Q: The target is a Paraburkholderia antitoxin Xre/MbcA/ParS toxin-binding domain-containing protein.

Target sequence: MSDPHMVQGARVRKSDASMLRAARRAVFEASDWLTAEQVTRIACPDASGSSVRPDCWNAEGQIFSVRYVQQDYFPAYGLNPERQFRPVAALADVLRVFDSTKDGWHLAYWFASVNSYLDGKRPLDLLATEPGRVIVAAQEEARGVWHG

Starting minibinder: MRLTPEQELQFRLMDEGFEDFLEEYEKNNPGFDSDNPTEAELEKAESLFEEIVFYYVEEWRRRQ

This is the structural model for those sequences.
Amino acid sequence: MSDPHMVQGARVRKSDASMLRAARRAVFEASDWLTAEQVTRIACPDASGSSVRPDCWNAEGQIFSVRYVQQDYFPAYGLNPERQFRPVAALADVLRVFDSTKDGWHLAYWFASVNSYLDGKRPLDLLATEPGRVIVAAQEEARGVWHG
Amino acid sequence: MRLTPEQELQFRLMDEGFEDFLEEYEKNNPGFDSDNPTEAELEKAESLFEEIVFYYVEEWRRRQ
């Protein structure tokens, strides 16, 4: 919503707000999103399980979240079911490439969008199976920001 | 992928209820133009509406 080039007090059209809500819905429809409680439950089904702390993983740059309707949601594609639903290792590398230039929603849009460096595939579909390609695609996205 | 029932409810309430909320908000906030709010005004109003939706969905979840 914020744009550093906007004049103070600039008006926002209702159609722009509606398009933002539609884009957020499309992100949630593109893949599964889990609250911190849900992540803890699947990662530690038997547990007194305080060791699974998705918010800490987020703070440490191992995963990201989006905030929607007063809750943080974590992408299932960023969690590895074969490693007790810990973050996919390559995700930290992608986040480091972007180095805080994208917030959670911008990251979510990027992962959900078809990408020409991935032959029209979405980064979210390739993160677990072809992580090197996803990292290169992130580097190309970030390079455009640096030079642009 | 399909939204969960909770997510579907959240998106439906946000999409269908926000305009009615803004009309009531305008009555209680002089100078707010619900048709053309500033970005800051819209963010504040949206955050307040999200809180309402959150508590409604919490109540709904408890009844499931």
């Amino acid at each position: 919503m914020s744009d550093p080039h906007m004049v103070q007090g600039a008006r926002v059209r209702k159609s722009d707000a509606s398009m933002l809500r539609a884009a957020r819905r499309a992100v949630f429809e593109a893949s599964d999103w889990l609250t911190a409680e849900q992540v803890t439950r699947i990662a530690c089904p038997d547990a007194s399980g305080s060791s699974v702390r998705p918010d800490c993983w987020n703070a440490e740059g191992q995963i990201f979240s989006v905030r929607y309707v007063q809750q943080d949601y974590f992408p299932a594609y960023g969690l590895n079911p074969e490693r007790q639903f810990r973050p996919v290792a390559a995700l930290a590398d992608v986040l480091r490439v972007f180095d805080s230039t994208k917030d959670g929603w911008h990251l979510a849009y990027w992962f959900a969008s078809v990408n020409s460096y991935l032959d029209g595939k979405r980064p979210l579909d390739l993160l677990a199976t072809e992580p090197g390609r996803v990292i290169v695609a992130a580097q190309e996205e970030a390079r455009g920001v640096w030079h642009g | 992928m399909r939204l969960t029932p909770e997510q579907e409810l959240q998106f439906r309430l946000m999409d269908e209820g926000f305009e009615d909320f803004l009309e009531e908000y305008e009555k209680n906030n002089p100078g707010f133009d619900s048709d053309n709010p500033t970005e800051a005004e819209l963010e504040k109003a949206e955050s307040l509406f999200e809180e309402i939706v959150f508590y409604y969905v919490e109540e709904w979840r408890r009844r499931q």

A: All structures and binding outcomes here are computed predictions, untested by experiment.

Q: What is the expected outcome of changing binder Met1 to Lys and Met14 to Ala?

A: Binding is likely much impaired, so the start remains the working design. Met1 had a backbone hydrogen bond with target Glu29 and lay against Ala30 and Ser31, while binder Met14 covered target Val69. The variant cannot be placed reliably, and neither mutation can be singled out.

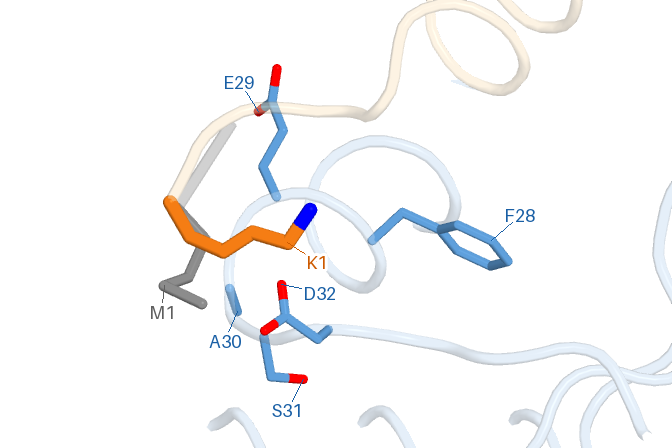
Met1 to Lys near target Glu29, Ala30 and Ser31, with the old side chain gray, the new one orange and target residues blue. Only one of the repeated predictions is pictured each time, with dashes for its possible hydrogen bonds; the discussion ignores those that don't recur across predictions.

Q: Is predicted binding lower or higher after binder Glu46 to Gln?

A: Lower. Both side chains only graze target Arg24. The neutral amide may give up a useful attraction to that positive charge, so Glu46 stays.

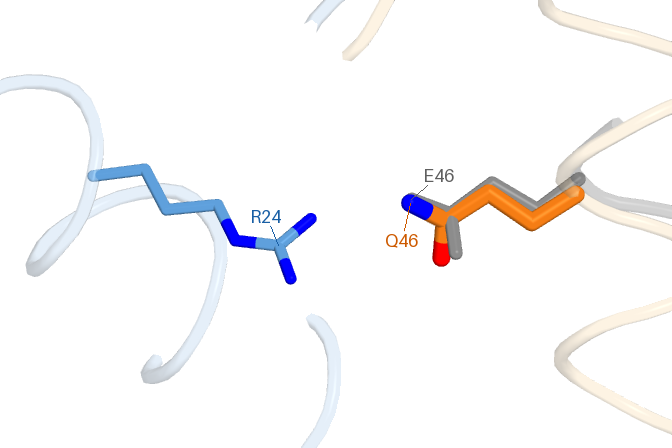
Glu46 to Gln beside target Arg24.

Q: Which way does modelled binding move with Phe11 to Asn and Asp33 to Ala?

A: Sharply downward, with no dependable pose. Phe11, in the binder's first helix, nestled among target Arg24, Arg25, Phe28 and Tyr68, whereas binder Asp33 had no lasting partner. Small, polar asparagine probably cannot replace the ring, though this step does not separate the mutations.

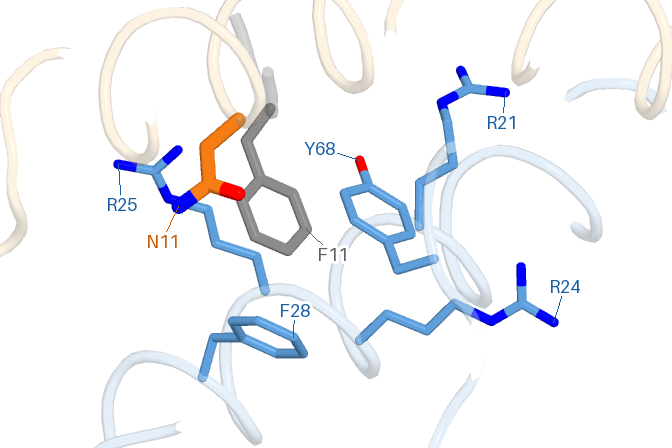
Phe11 to Asn, overlaid on the earlier pose, among target Arg24, Arg25, Phe28 and Tyr68.

Q: Do Asp15 to Tyr and Glu50 to Leu make a stronger or weaker predicted binder?

A: Much weaker, and its placement is uncertain. Asp15 formed a salt bridge with target Arg21, and Glu50, in the binder's second helix, rested on target Val69 and Gln70. Both replacements remove a negative charge, and either could be responsible.

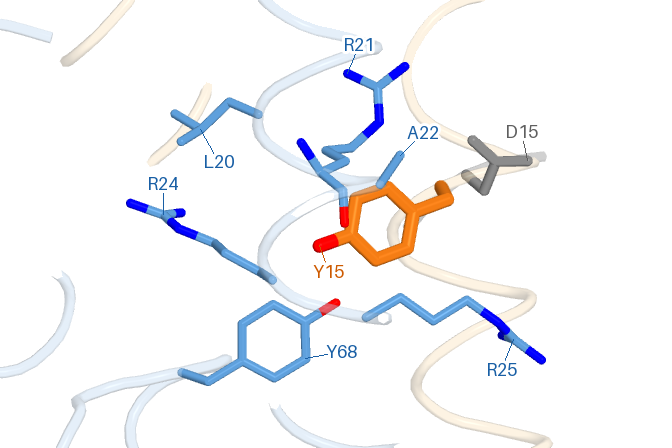
Asp15 to Tyr, overlaid on the earlier pose, near target Arg21, Arg24 and Arg25.

Q: What is expected from Glu6 to Arg with Asp35 to Asn?

A: Likely impaired binding. Arg6 hydrogen-bonds to target Gln71, which Glu6 hardly reached. In the binder's loop, however, Asn35 keeps only a hydrogen bond to target Lys14 where Asp35 had a salt bridge. Both mutations make the binder more positive, which may suit this basic surface poorly.

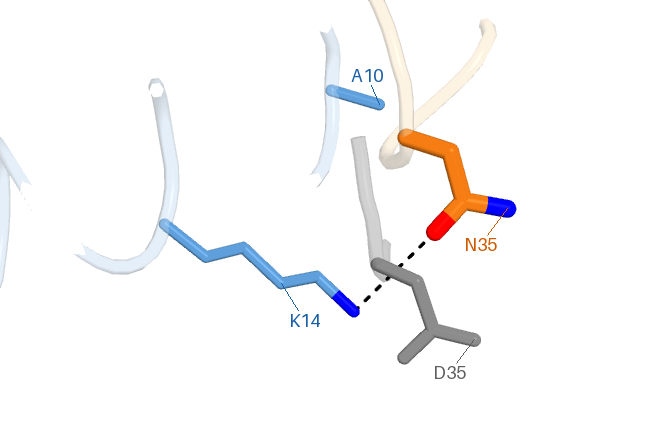
Asp35 to Asn near target Ala10 and Lys14.

Q: Is computed binding lower or higher after Glu8 to Tyr and Glu39 to Tyr?

A: Far lower. Tyr39 keeps the backbone bond to target Ala10 and extends its packing from Val12 to Val7, Gln8 and Ala10. Binder Tyr8 only brushes target Arg25, formerly Glu8's salt-bridge partner. The lost charges may outweigh the added packing.

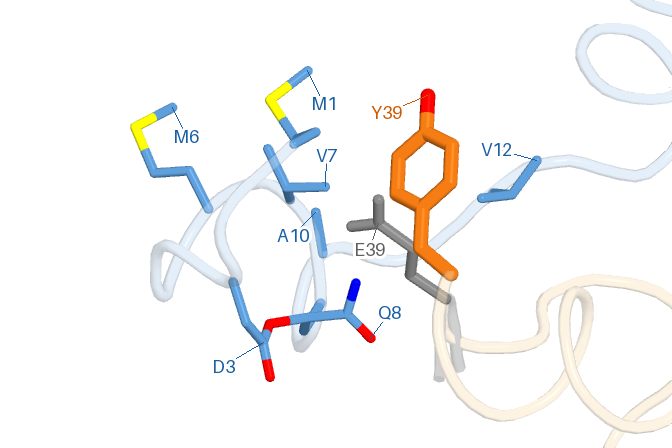
Glu39 to Tyr near target Val7, Gln8, Ala10 and Val12.

Q: Where does predicted binding go with Met1 to Leu and Glu6 to Arg?

A: Steeply downward. Arg6 again bonds to target Gln71, but Leu1 retains only target Ser31, losing Ala30 and the backbone bond to Glu29. Binder Thr38 and Glu41 also let go of target Arg11. Either mutation could underlie these losses.

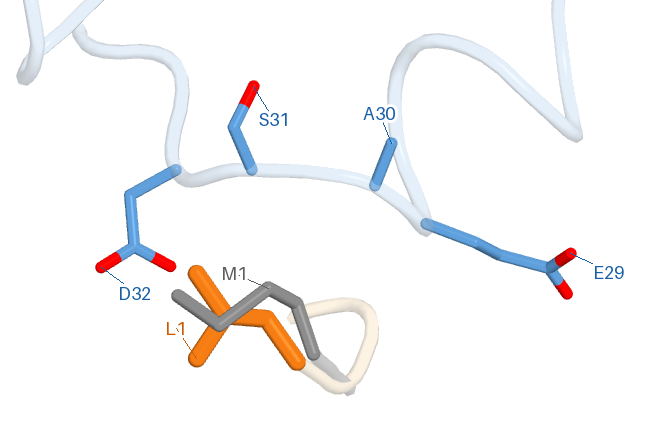
Met1 to Leu beside target Glu29, Ala30 and Ser31.

Q: With Arg2 to Lys and Leu42 to Phe, is the binder predicted to be stronger or weaker?

A: Stronger, and both mutations enter the working design. Position 2 has no steady contact either way. Leu42 touched target Val12, and the larger Phe42 reaches target Ala17 too. That wider hydrophobic contact plausibly offsets the loss of binder Glu41's salt bridge to target Arg11, although Lys2 may contribute.

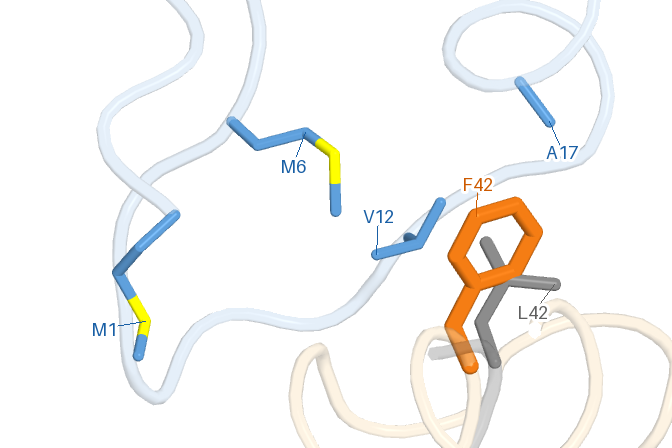
Leu42 to Phe near target Val12 and Ala17.

Q: How is Arg12 to Asp expected to compare with this working design?

A: Likely comparable, so it is not kept. Arg12 had no stable partner, while Asp12 forms a salt bridge with target Arg25. Binder Asp15 joins in as Glu8 drops away, suggesting that the acids mostly trade places.

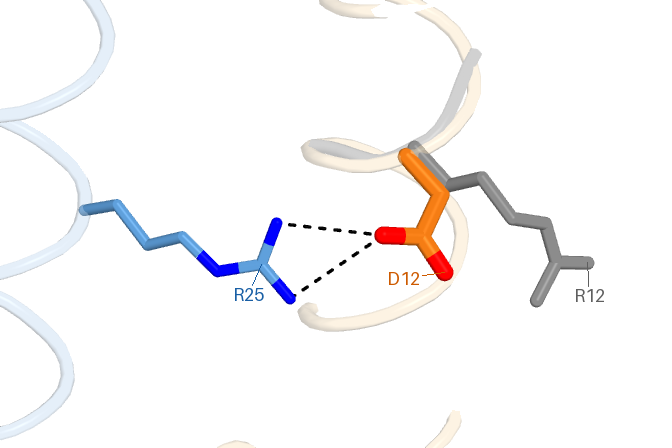
Arg12 to Asp beside target Arg25.

Q: Is modelled binding lower or higher after Phe18 to Gln?

A: Higher, and Gln18 is carried forward. The ring in the first helix scarcely met target Arg21, whereas glutamine lies against it and hydrogen-bonds to it. An amide probably suits this charged neighbor better. Binder Glu23 also gains a salt bridge to target Lys14, and binder Glu50 a hydrogen bond to target Val69's backbone.

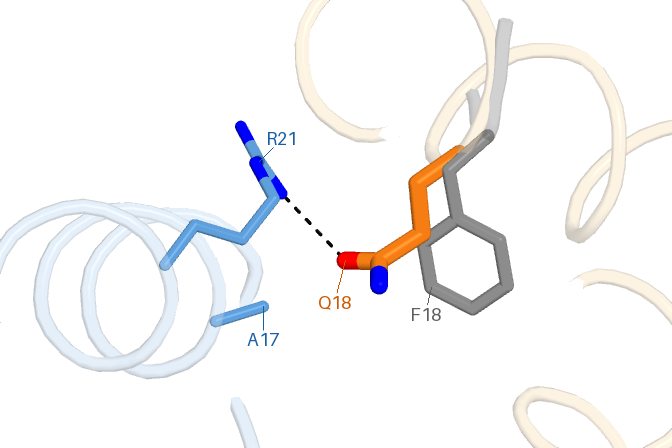
Phe18 to Gln near target Ala17 and Arg21.

Q: Which direction does predicted binding take with Met14 to Phe?

A: Downward. The ring sits against target Arg21 and Tyr68 instead of Val69. Binder Gln10 gains contact with target Tyr68, but binder Gln7, Gln10 and Glu50 lose their hydrogen bonds to target Trp33, Tyr73 and Val69, respectively. The rigid bulk seems to disturb the surrounding fit.

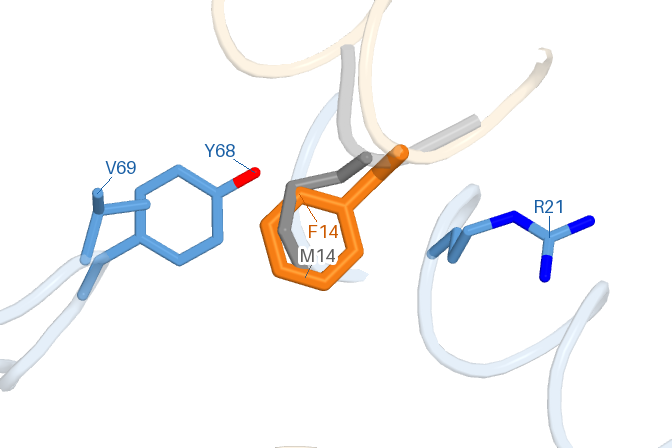
Met14 to Phe among target Arg21, Tyr68 and Val69.

Q: Does Glu19 to Asp give a stronger or weaker predicted binder?

A: Neither; it is about on par, and Glu19 stays. Glutamate skimmed target Lys14 and Arg21, and the shorter aspartate settles against that lysine. With the charge preserved, the difference appears unimportant.

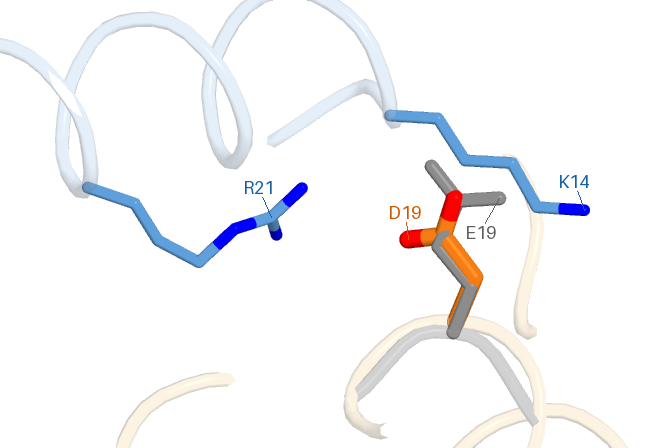
Glu19 to Asp near target Lys14 and Arg21.

Q: What is the expectation for Met14 to Phe together with Glu50 to Gln?

A: Binding is likely much impaired, with no trustworthy pose. Both original residues held target Val69, Glu50 partly through its hydrogen bond to the backbone. Phe14 alone does less harm, which suggests that Gln50 adds to the damage.

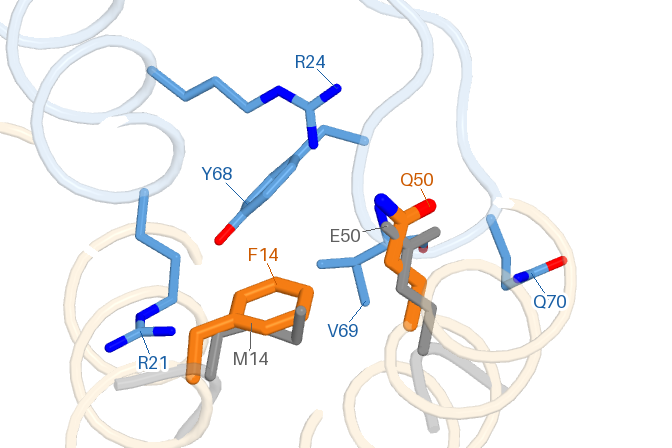
Glu50 to Gln and Met14 to Phe, overlaid on the earlier pose, near target Tyr68, Val69 and Gln70.

Q: With Gln18 now in the binder, is computed binding lower or higher after Arg12 to Asp?

A: Essentially the same, so Arg12 remains. Binder Asp12 and Asp15 again replace Glu8 at target Arg25, apparently with no net benefit.

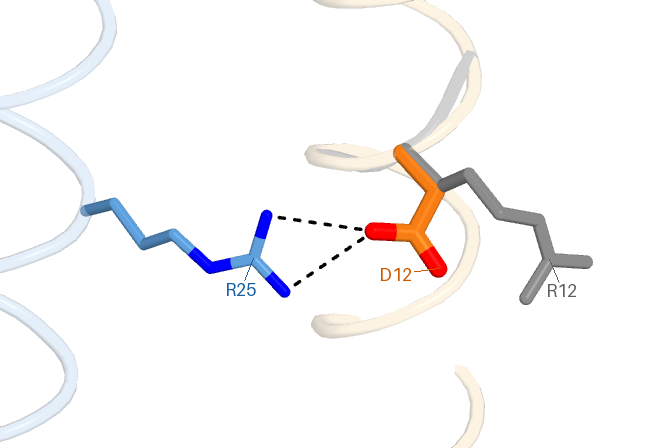
Arg12 to Asp next to target Arg25.

Q: Which way does expected binding move with Met14 to Ser?

A: Far downward, and no convincing complex emerges. Serine is short and polar, so it probably leaves target Val69 without the hydrophobic cover that methionine supplied.

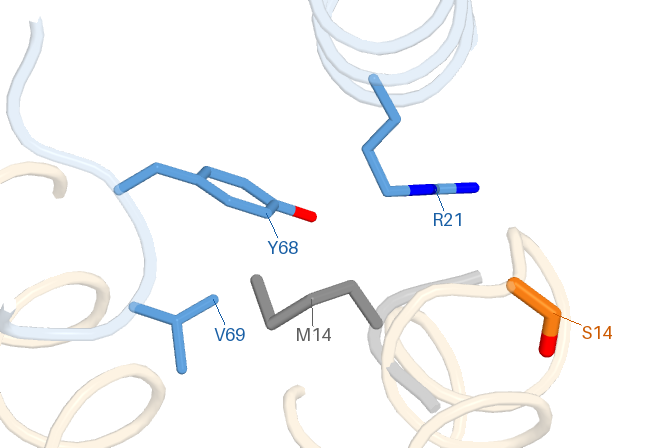
Met14 to Ser, overlaid on the earlier pose, near target Arg21, Tyr68 and Val69.

Q: Is a binder with Glu19 to Asp and Glu50 to Gln modelled as stronger or weaker?

A: Much weaker. It adopts a different pose in which neither new residue keeps a steady contact, so position 50 no longer holds target Val69 and Gln70. Since Asp19 alone is tolerated, Gln50 is the likelier cause, perhaps because an amide accepts the backbone hydrogen bond less well than a carboxylate.

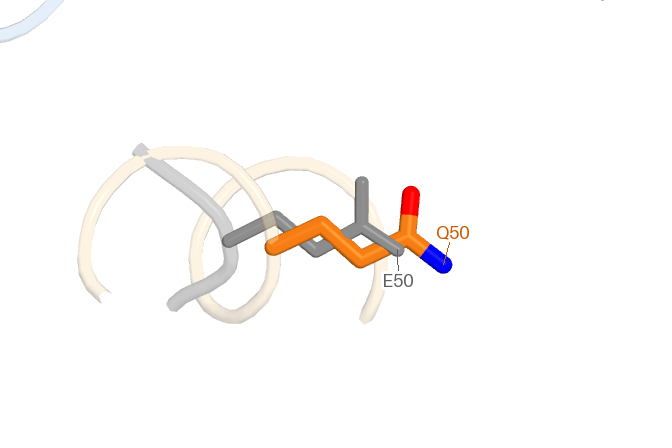
Glu50 to Gln, with the old binder overlaid on the new pose.

Q: What outcome is expected for Glu8 to Gln with Met14 to Phe?

A: Likely a large impairment. Phe14 again shifts to target Arg21 and Tyr68, and hydrogen bonds to target Trp33, Tyr73 and Gln70 disappear. Neutral Gln8 gives up the salt bridge to target Arg25, which may explain why this step fares worse than Phe14 alone.

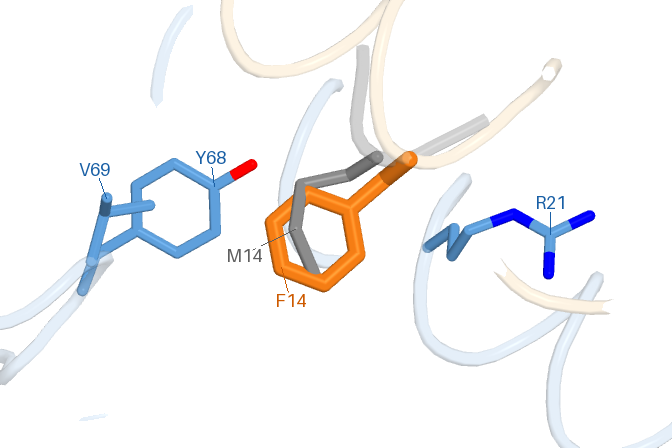
Met14 to Phe near target Arg21, Tyr68 and Val69.

Q: Is predicted binding lower or higher after Gln10 to Arg?

A: Far lower. Gln10 touched target Val69 and hydrogen-bonded to Tyr73. Arginine keeps that bond, adds one to target Val69's backbone and contacts Gln71. But binder Glu50 loses its own bond to that backbone, binder Ser47 its bond to target Gln70, and binder Glu46 a salt bridge it makes with target Arg24 in the working design. The long, charged side chain may be displacing the second helix.

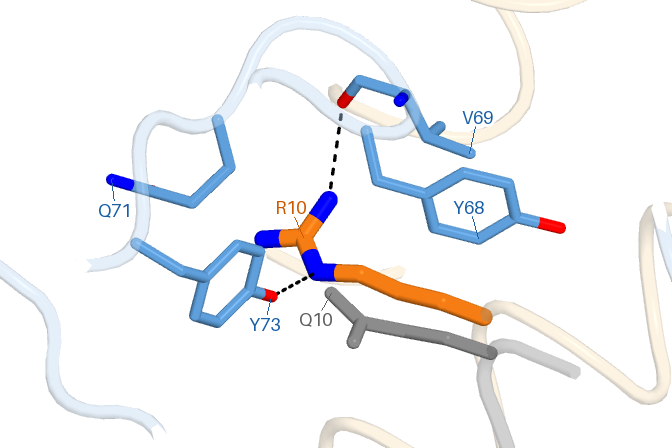
Gln10 to Arg among target Tyr68, Val69, Gln71 and Tyr73.

Q: Where does modelled binding move with Met1 to Ile?

A: It stays about flat, and Met1 is retained. Ile1 loses target Ala30 but keeps Ser31, Asp32 and the backbone bond to Glu29. That bond may matter more than the exact side chain.

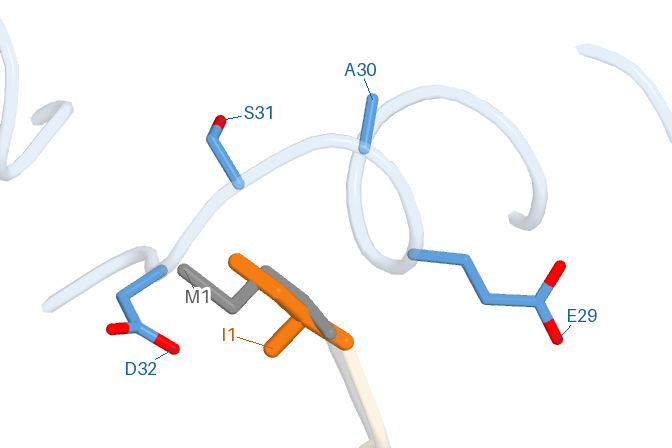
Met1 to Ile beside target Glu29, Ala30, Ser31 and Asp32.

Q: Which design comes out best overall?

A: The one carrying Arg2 to Lys, Phe18 to Gln and Leu42 to Phe. It has a confidently modelled interface and is predicted to bind far better than the start.

Its sequence: MKLTPEQELQFRLMDEGQEDFLEEYEKNNPGFDSDNPTEAEFEKAESLFEEIVFYYVEEWRRRQ

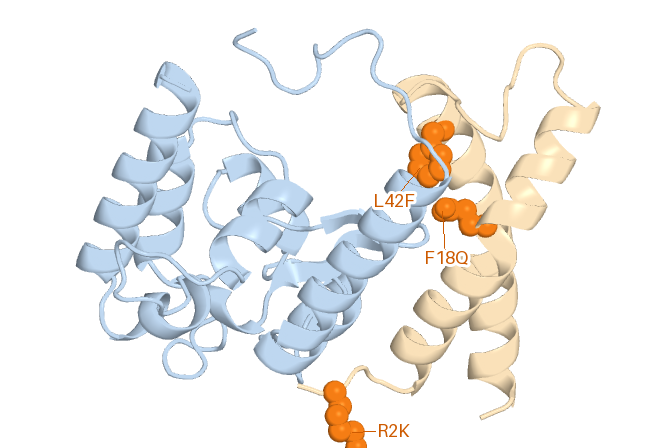
The final complex, with the target pale blue, the binder pale orange and side chains that differ from the start as orange spheres.

Q: What does this target want from a binder?

A: The predictions favor well-fitted hydrophobic contacts surrounded by acidic and polar side chains. Aromatic Phe11 sits by target Phe28 and Tyr68, flexible Met14 on target Val69, and Phe42 on target Val12 and Ala17, though the evidence for both rings comes from paired mutations.

The target's basic residues appear to want acids: binder Glu8 for Arg25, Asp15 for Arg21, Glu46 for Arg24, and Glu23 and Asp35 for Lys14. Glutamine suits binder positions 18 and 10, facing target Arg21 and Tyr73, while position 50 favors glutamate against target Val69's backbone.

The predictions argue against serine or phenylalanine at binder position 14, arginine at 10, and neutralizing the interface acids. A new contact is a poor bargain when it comes at the expense of established hydrogen bonds and salt bridges.